The target is the eukaryotic small nuclear ribonucleoprotein F.

Target sequence: MWLFPFLNGLTGKPVMVKLKWGMEYKGYLVSVDGYMNMQLANTEEYVDGALAGHLGEVLIRCNNVLYIRGVEEEEEDGEMRE

Starting antibody Fv, numbered sequentially along each chain: VH: QVQLKQSDAELVKPGASVKISCKASGYDFTDYFIHWVKQKPEQGLDWIGYIIPMNGVTKYNEKFKDKVTLTADKSSSTASMHLNSLTSEDSAVYFCKRSYAGEEYWGQGTTLTVSS VL: DILMTQSHKFMSTSVGDRVSITCKASQDVSLGLAWYQQKPGRSPKVLIYSASRRYTGVPDRFTGSGSGTDFTLTISNVQSEDLTDYFCQQDYSFPRTFGVGTKLELK

Backbone model:
């Protein structure tokens, strides 16, 4: 199963990324590389569903991702697996 | 260890174009955005825009979109800002910066003087 | 564009005092607020991000507080090296915008 077309379809859109250790990042997906690493803009950090911080620009390594979903397009949820 | 080194000060005539460079070292250039900021004496700071070196995507402040073009060269780890049709209002110090939560690095600034 | 207002362009203080610098956003910026220090002829130095999180190496006498529209940078036990310029910046929305700054001076 190939996730690259799904991630490219989310580029330019707000996403929620859940990390394997439980933290969530909400931001705009602005870059996906050939290894499915992601760069987000306007990134907010959520812990247990509550806003915990504002991080701005972040790089997320794909091996740390539990799943990713769109936040304004409910049907486009996906998980990133390593 | 992380360093952003900007090109030297420029003195140019109105109507000309100029290119200000920002060479990154000490990190993977494609992992971080490069932002550009304008500072005039006693007038504060204006955010110009950013570039994503990984893919060349840019975002501009609308007030600069017809003045500025941002580029990035992965092979030389260099971000550049091209300013066109210079006027005295473009005289300022220009900074590049790399931002990431918990770390932020600024170039030393490049002074541009536009004088007739 | 979100206007960032620092109501005092100049503030006078003494070494050892506690001073608070304010910043007001024209609309809600949540926690997307940073504080910068800038000495003459130098690049800005970030002190606080996410409204209240200190950057590495910033002394704990610098404290950021607030959310939404009203933000404060508090400097306790002011040192002589703190007598310089401070400005806020929002990174909640585009374009990023800055306050015009507050210069902290010796009383």
């Amino acid at each position: 199963m190939w996730l690259f077309p799904f991630l490219n379809g989310l580029t330019g859109k707000p996403v929620m990324v859940k990390l394997k250790w439980g933290m969530e990042y909400k931001g705009y997906l602005v870059s996906v590389d050939g290894y499915m690493n992601m760069q987000l803009a306007n990134t907010e950090e959520y812990v247990d569903g509550a806003l915990a911080g504002h991080l701005g620009e972040v790089l997320i390594r794909c091996n740390n991702v539990l799943y990713i979903r769109g936040v304004e397009e409910e049907e486009e949820d996906g998980e990133m697996r390593e | 260890q992380v360093q952003l080194k900007q090109s030297d000060a420029e003195l140019v005539k109105p109507g000309a174009s100029v290119k200000i460079s920002c060479k990154a070292s000490g990190y993977d250039f494609t992992d971080y955005f490069i932002h550009w900021v304008k500072q005039k004496p006693e007038q504060g700071l204006d955010w110009i825009g950013y570039i994503i070196p990984m893919n060349g995507v840019t975002k501009y402040n609308e007030k600069f979109k017809d003045k500025v073009t941002l580029t990035a060269d992965k092979s030389s780890s260099t971000a550049s800002m091209h300013l066109n049709s210079l006027t005295s209002e473009d005289s300022a110090v220009y900074f590049c910066k790399r931002s990431y939560a918990g770390e932020e690095y600024w170039g030393q600034g490049t002074t541009l003087t536009v004088s007739s | 564009d979100i206007l960032m207002t620092q109501s005092h362009k100049f503030m006078s203080t003494s070494v050892g005092d506690r001073v608070s610098i304010t910043c007001k956003a024209s609309q809600d910026v949540s926690l997307g607020l940073a504080w910068y220090q800038q000495k003459p002829g130098r690049s800005p130095k970030v002190l606080i991000y996410s409204a209240s999180r200190r950057y590495t190496g910033v002394p704990d006498r610098f404290t950021g507080s607030g959310s939404g529209t009203d933000f404060t940078l508090t400097i306790s036990n002011v040192q002589s090296e703190d007598l310089t310029d401070y400005f806020c910046q929002q990174d909640y929305s585009f374009p990023r915008t800055f306050g015009v700054g507050t210069k902290l001076e010796l009383k």

All structures and binding calls here come from prediction, not measurement.

The first variant has asparagine in place of heavy Tyr100, which packs against target Val58, and threonine in place of light Asp91, whose backbone and side chain hydrogen-bond to target His54. With these changes, the binder is predicted to fall far short of the starting design, which remains the working design. No reliable pose emerges, so contacts cannot explain the drop.

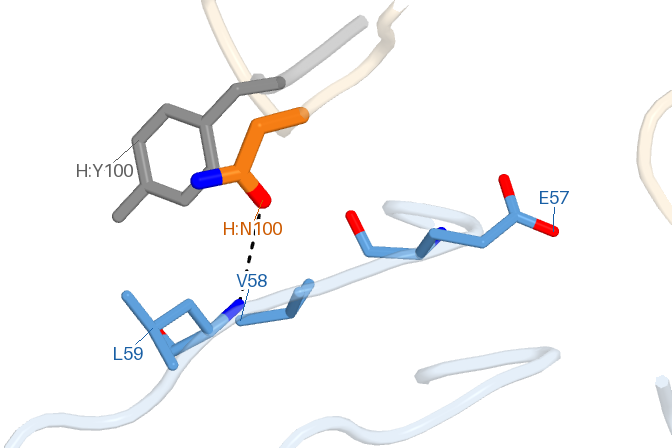
Asparagine in place of heavy Tyr100 near target Glu57, Val58 and Leu59, with the old side chain gray, the new orange and target residues blue. Throughout, dashed lines are the polar contacts of just the one model drawn; the discussion ignores those that don't recur across predictions.

Next, glutamate in place of light Asp91, the partner of target His54, accompanies tyrosine in place of light Arg96, which hydrogen-bonds to target Asn42 and salt-bridges to Glu57. Prediction places the pair level with the working design, which stays. Glu91 keeps only the backbone bond, and Tyr96 grazes Glu57. The lost bonds seem dispensable in this combination.

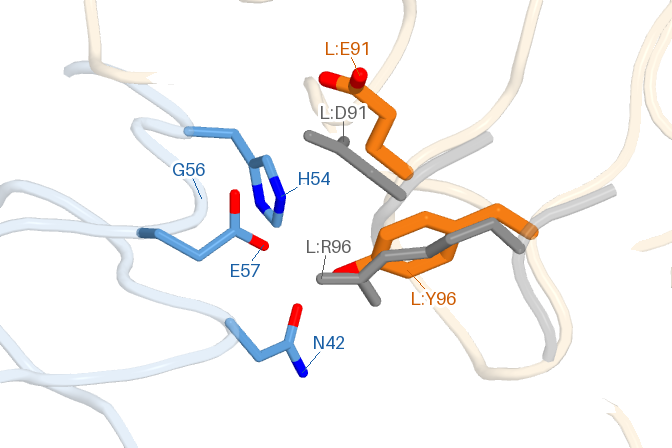
Glutamate in place of light Asp91 and tyrosine in place of light Arg96, near target Asn42, His54 and Glu57.

Tyrosine goes in place of both heavy Asn55, which bonds to the target's Val30 backbone, and light Phe94, which rests on target Asn42. Predicted effect on engagement: reduced, and neither is kept. Tyr55 lies along target Ser31 to Asp33, bonding to backbone, while Tyr94 touches Ala41 and Asn42 and bonds to Glu57. However, heavy Met54 loses target Asp33 and heavy Ala101 loses Leu55, so the added bulk may displace existing packing.

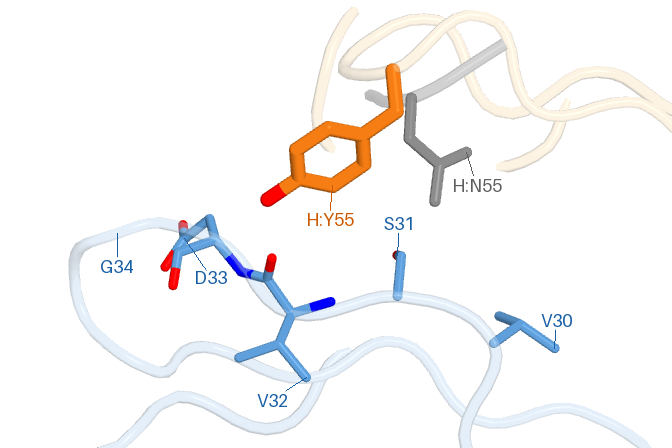
Tyrosine in place of heavy Asn55, beside target Val30 to Gly34.

Arginine in place of heavy Ser99, which grazes target Glu57, comes with tyrosine in place of light Arg96, the partner of target Asn42 and Glu57. The computed verdict is probable improvement, and this becomes the working design. Arg99 takes over the salt bridge, while Tyr96 hydrogen-bonds to both Asn42 and Glu57. The carboxylate plausibly benefits from having a charged partner and a hydroxyl donor together.

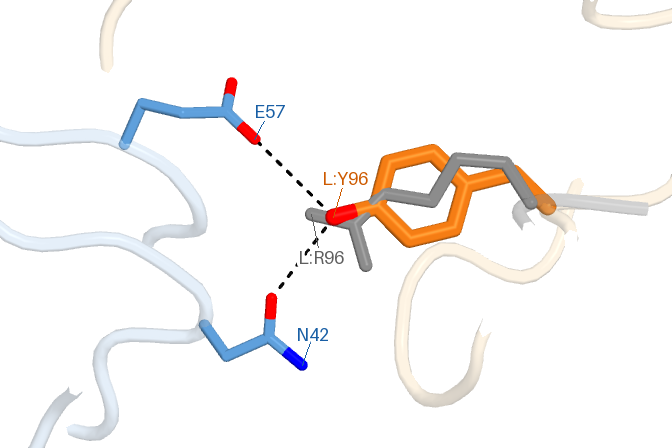
Tyrosine in place of light Arg96, with target Asn42 and Glu57.

Proline goes in place of heavy Thr30 and threonine in place of heavy Asp31. Both old backbones bond to target Gln39, and Asp31 also packs on Leu59 and salt-bridges to Arg61. So changed, the binder is expected to underperform the working design, which stands. Pro30 loses contact and Thr31 keeps only the backbone bond. Heavy Met54 leaves target Asp33, and heavy Asn55 trades Val30 for Ser31. Losing the charge pair and disturbing the neighboring loop could both contribute.

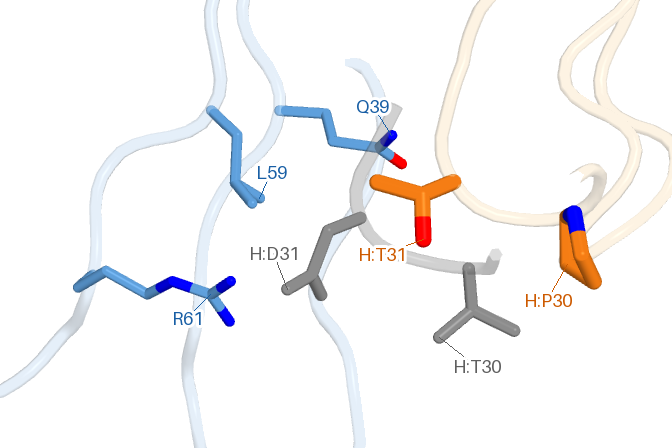
Proline in place of heavy Thr30 and threonine in place of heavy Asp31, near target Gln39, Leu59 and Arg61.

Valine in place of heavy Ile52, which packs on target Val30, joins asparagine in place of heavy Tyr100, now lying against target Val58 and Leu59 and bonding to the latter's backbone. Modelling ranks this variant above the working design, and both changes carry forward. Val52 still meets Val30, while Asn100 only brushes Glu57. The contacts do not explain the gain, but Asn100 alone evidently need not cause the first variant's collapse.

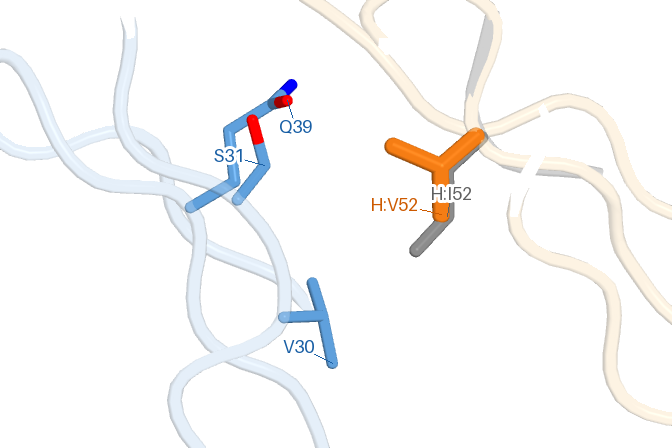
Valine in place of heavy Ile52, near target Val30, Ser31 and Gln39.

Glycine in place of heavy Met54, which covers target Asp33, is paired with threonine in place of light Asp91, still bonded to target His54. Modelled effect on engagement: reduced, so both are dropped. Gly54 has no side chain to reach Asp33, and Thr91 retains only the backbone bond. Lost methionine packing is a plausible cause, though it is not isolated.

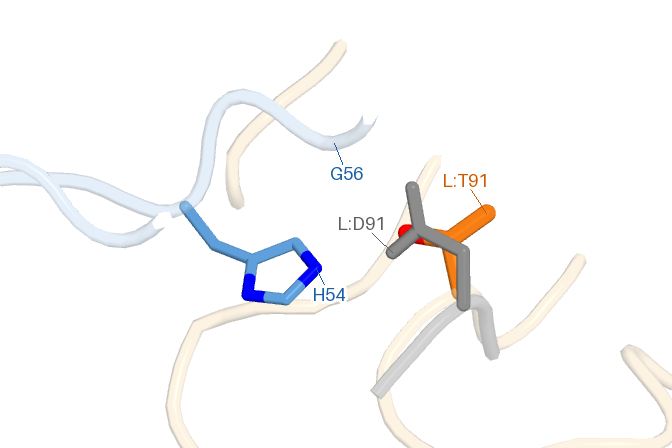
Threonine in place of light Asp91, near target His54 and Gly56.

The next variant has valine in place of light Leu31, which packs on target Leu51 and Gly53, and serine in place of light Tyr49, a framework residue skimming target His54 and Leu55. The prediction is probable impairment, and the working design stays. Val31 reaches only Gly53, and Ser49 has no lasting contact. Shorter side chains probably leave this strand less well covered.

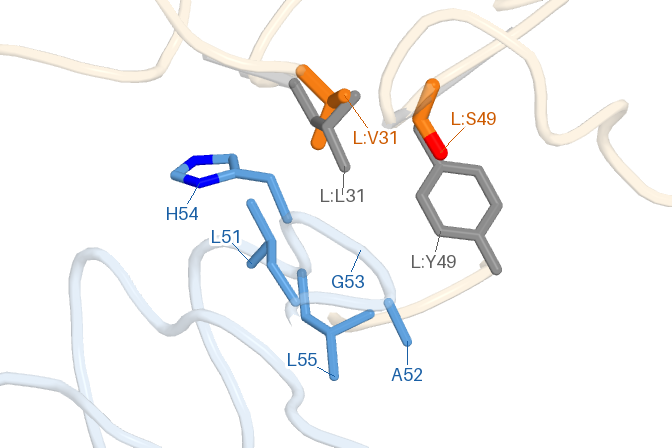
Valine in place of light Leu31 and serine in place of light Tyr49, along target Leu51 to Leu55.

Asparagine goes in place of heavy Arg99, salt-bridged to target Glu57, and isoleucine in place of light Arg53, which pairs with target Glu45 and bonds to the Ala52 backbone. With these, the binder is predicted to trail the working design, and neither is retained. Asn99 hardly reaches Glu57 and Ile53 disengages. Heavy His35 gains packing on Glu57, apparently too little to offset both lost salt bridges.

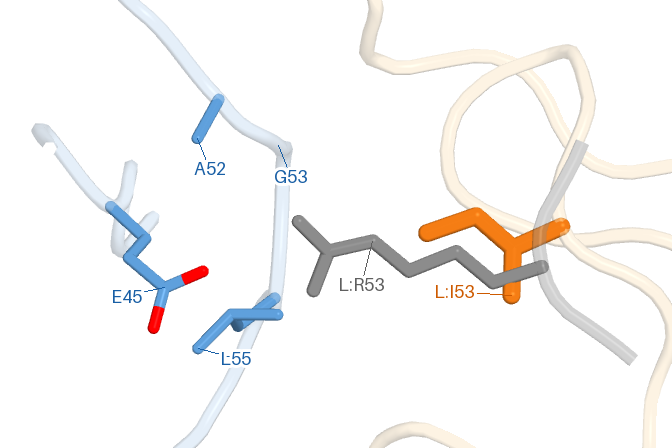
Isoleucine in place of light Arg53, near target Glu45, Ala52 and Leu55.

Isoleucine in place of light Ser30, which skims target Glu44 and Leu51, comes with valine in place of light Asp91, the partner of target His54. The calculation puts this below the working design, which is unchanged. Ile30 adds no real packing, and Val91 keeps just the backbone bond. Hydrophobic groups may be poorly suited beside these polar target residues.

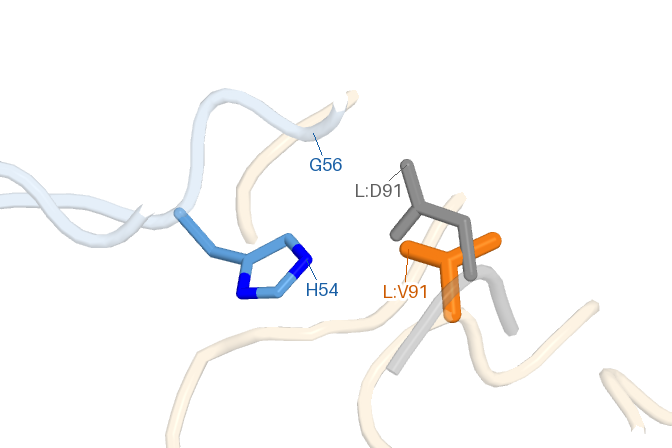
Valine in place of light Asp91, near target His54 and Gly56.

Glutamate goes in place of heavy Phe33, which packs against target Val30, Gln39, Ala41 and Glu57, and methionine in place of light Leu31, which covers target Leu51 and Gly53. Predicted engagement: sharply reduced, and the variant is discarded. No dependable pose is found. Removing the ring and putting negative charge near Glu57 is a likely cost, though the methionine may contribute.

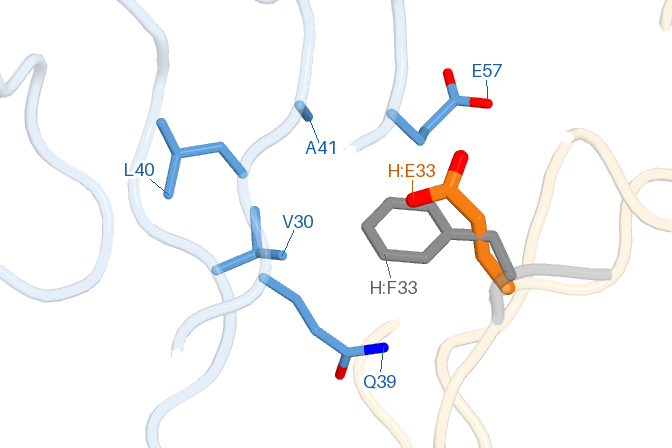
Glutamate in place of heavy Phe33, overlaid on the earlier design's pose near target Val30, Gln39, Ala41 and Glu57.

Aspartate in place of light Ser50, which rests on target His54 and bonds to its backbone, accompanies glutamine in place of light Arg53, the partner of target Glu45 and Ala52. The computed call is a large probable impairment, and neither is kept. The complex has no trustworthy pose. Both changes make this loop more negative, which may be unfavorable near Glu45.

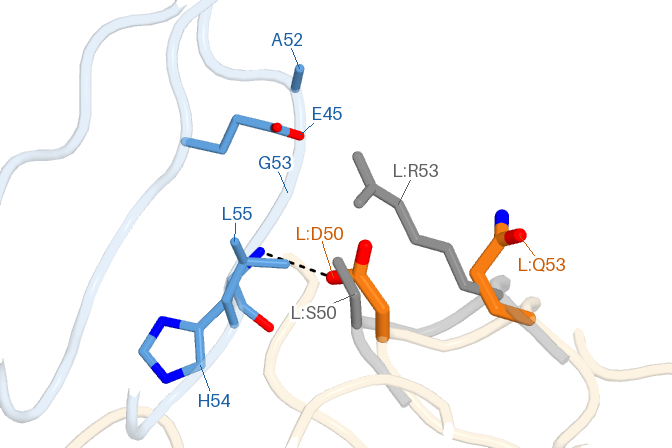
Aspartate in place of light Ser50 and glutamine in place of light Arg53, near target Glu45, Ala52 and His54.

On the heavy chain, serine goes in place of Thr30, glycine in place of Asn55 and glutamine in place of Arg99. The old residues bond to target Gln39, Val30 and Glu57, respectively. This binder is expected to underperform, so the working design stands. Ser30 keeps its bond, Gly55 only grazes target Ser31, and Gln99 hydrogen-bonds to Glu57. Heavy Met54, Asn100 and Ala101 gain contacts with target Gln39, Leu59 and Glu57, respectively, which may not repay the lost Val30 bond and other changes.

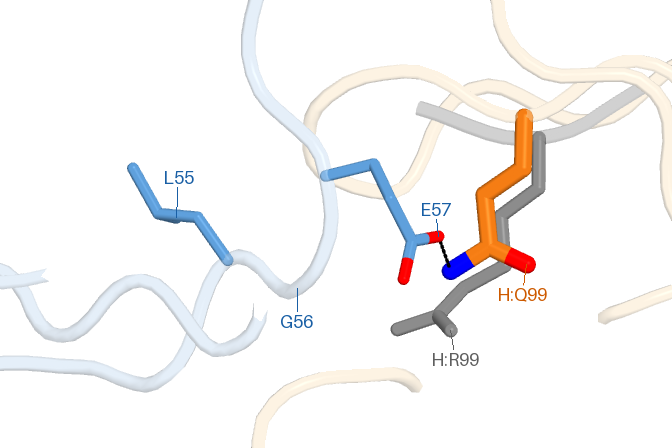
Glutamine in place of heavy Arg99, beside target Leu55, Gly56 and Glu57.

Asparagine in place of heavy Phe33, the ring spanning target Val30, Gln39, Ala41 and Glu57, joins histidine in place of heavy Asn100, which brushes Glu57. Prediction places the pair far below the working design, and both are dropped. Asn33 contacts only Glu57, and heavy Arg99 loses its salt bridge. His100 packs on target Val58 and Leu59 and bonds to backbone, while heavy His35 and Ala101 gain Glu57 contacts. Both variants lacking Phe33 fare badly, suggesting its broad packing is hard to replace.

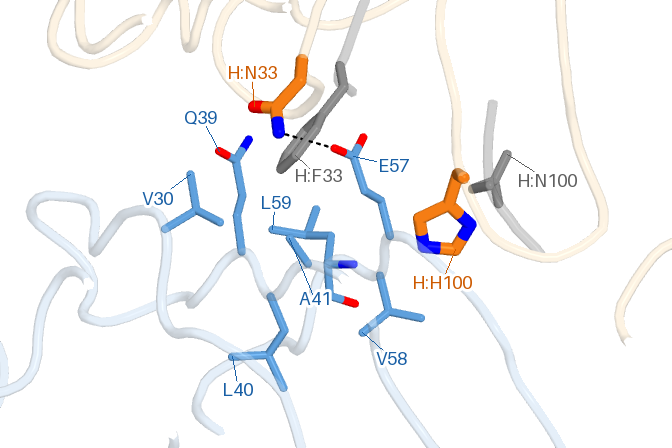
Asparagine in place of heavy Phe33 and histidine in place of heavy Asn100, near target Val30, Gln39 and Glu57 to Leu59.

Next come threonine in place of heavy Arg99, serine in place of light Asp91 and leucine in place of light Phe94, residues that meet target Glu57, His54 and Asn42, respectively. Computed engagement: comparable to the working design, which stays. Thr99 hydrogen-bonds to Glu57, Ser91 keeps the backbone bond, and Leu94 loses contact. New bonds from heavy Asn100 and Ala101 to the target's Leu59 and Glu57 backbone may balance the losses.

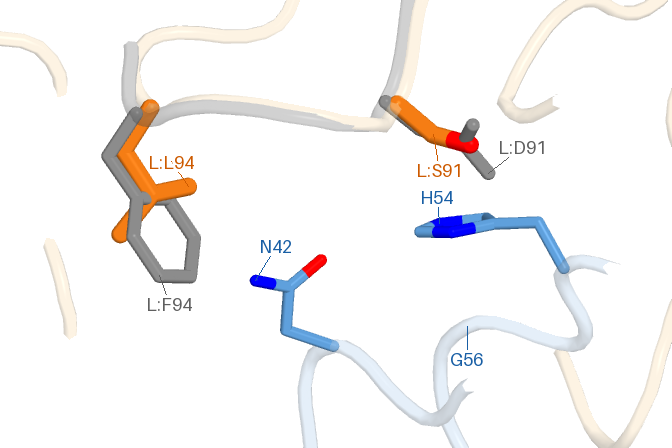
Serine in place of light Asp91 and leucine in place of light Phe94, near target Asn42 and His54.

Tyrosine goes in place of heavy Arg99, paired with target Glu57; histidine in place of light Tyr55, which has no stable contact; and threonine in place of light Asp91, bonded to target His54. The prediction is probable improvement, and all three are adopted. Tyr99 lies over target Gly56 and Glu57 and bonds to the Leu55 backbone. Light His55 makes no steady contact, and Thr91 keeps the backbone bond. Heavy Tyr50 now packs on Glu57, heavy Asn100 and Ala101 bond to the Leu59 and Glu57 backbone, and Ala101 leaves Leu55. Those new backbone bonds also appear in variants that do not improve, so the ring's fit is a plausible, though unisolated, reason for the gain.

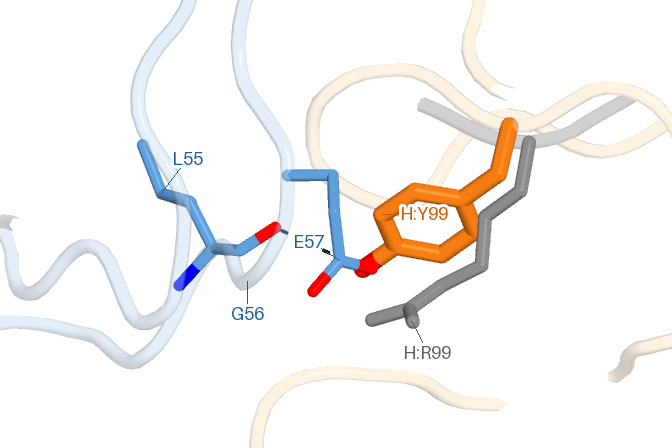
Tyrosine in place of heavy Arg99, beside target Leu55, Gly56 and Glu57.

This variant is the best overall, predicted to bind far better than the start and with a confidently modelled interface. It carries heavy Val52, Tyr99 and Asn100 and light His55, Thr91 and Tyr96.

Final sequence: VH: QVQLKQSDAELVKPGASVKISCKASGYDFTDYFIHWVKQKPEQGLDWIGYIVPMNGVTKYNEKFKDKVTLTADKSSSTASMHLNSLTSEDSAVYFCKRYNAGEEYWGQGTTLTVSS VL: DILMTQSHKFMSTSVGDRVSITCKASQDVSLGLAWYQQKPGRSPKVLIYSASRRHTGVPDRFTGSGSGTDFTLTISNVQSEDLTDYFCQQTYSFPYTFGVGTKLELK

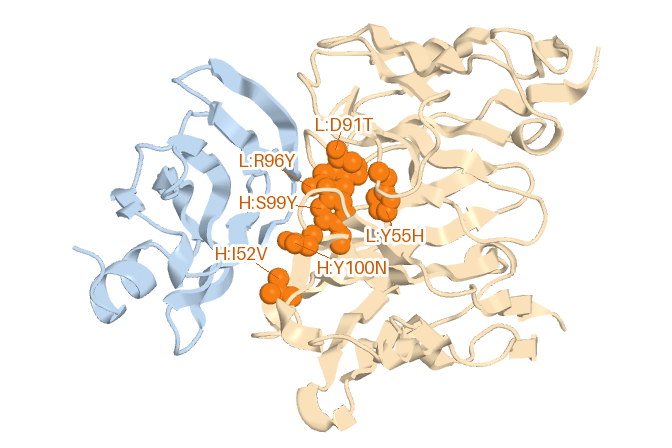
The final complex, target pale blue and binder pale orange, with side chains that differ from the start as orange spheres.

The predictions favor a binder that surrounds target Glu57 with rings and hydrogen-bond donors: heavy Phe33, His35, Tyr50 and Tyr99, and light Tyr96. A salt bridge there is optional. They also favor bonds to the target's backbone at His54, Leu55, Glu57 and Leu59, from light Ser50 and heavy Tyr99, Ala101 and Asn100, respectively. Light position 91 holds His54 through its own backbone and can accept a small polar side chain, depending on the accompanying changes.

Around this center, the models favor complementary charges, with heavy Asp31 facing target Arg61 and light Arg53 facing Glu45. They also favor keeping light Leu31 against target Leu51, heavy Met54 against Asp33, and heavy Asn55 bonded to Val30. Although these inferences come from combined changes, the things to avoid appear to be polar replacements for heavy Phe33, added negative charge near the target's glutamates, trimmed packing at light Leu31 or heavy Met54, and bulk that displaces neighboring contacts.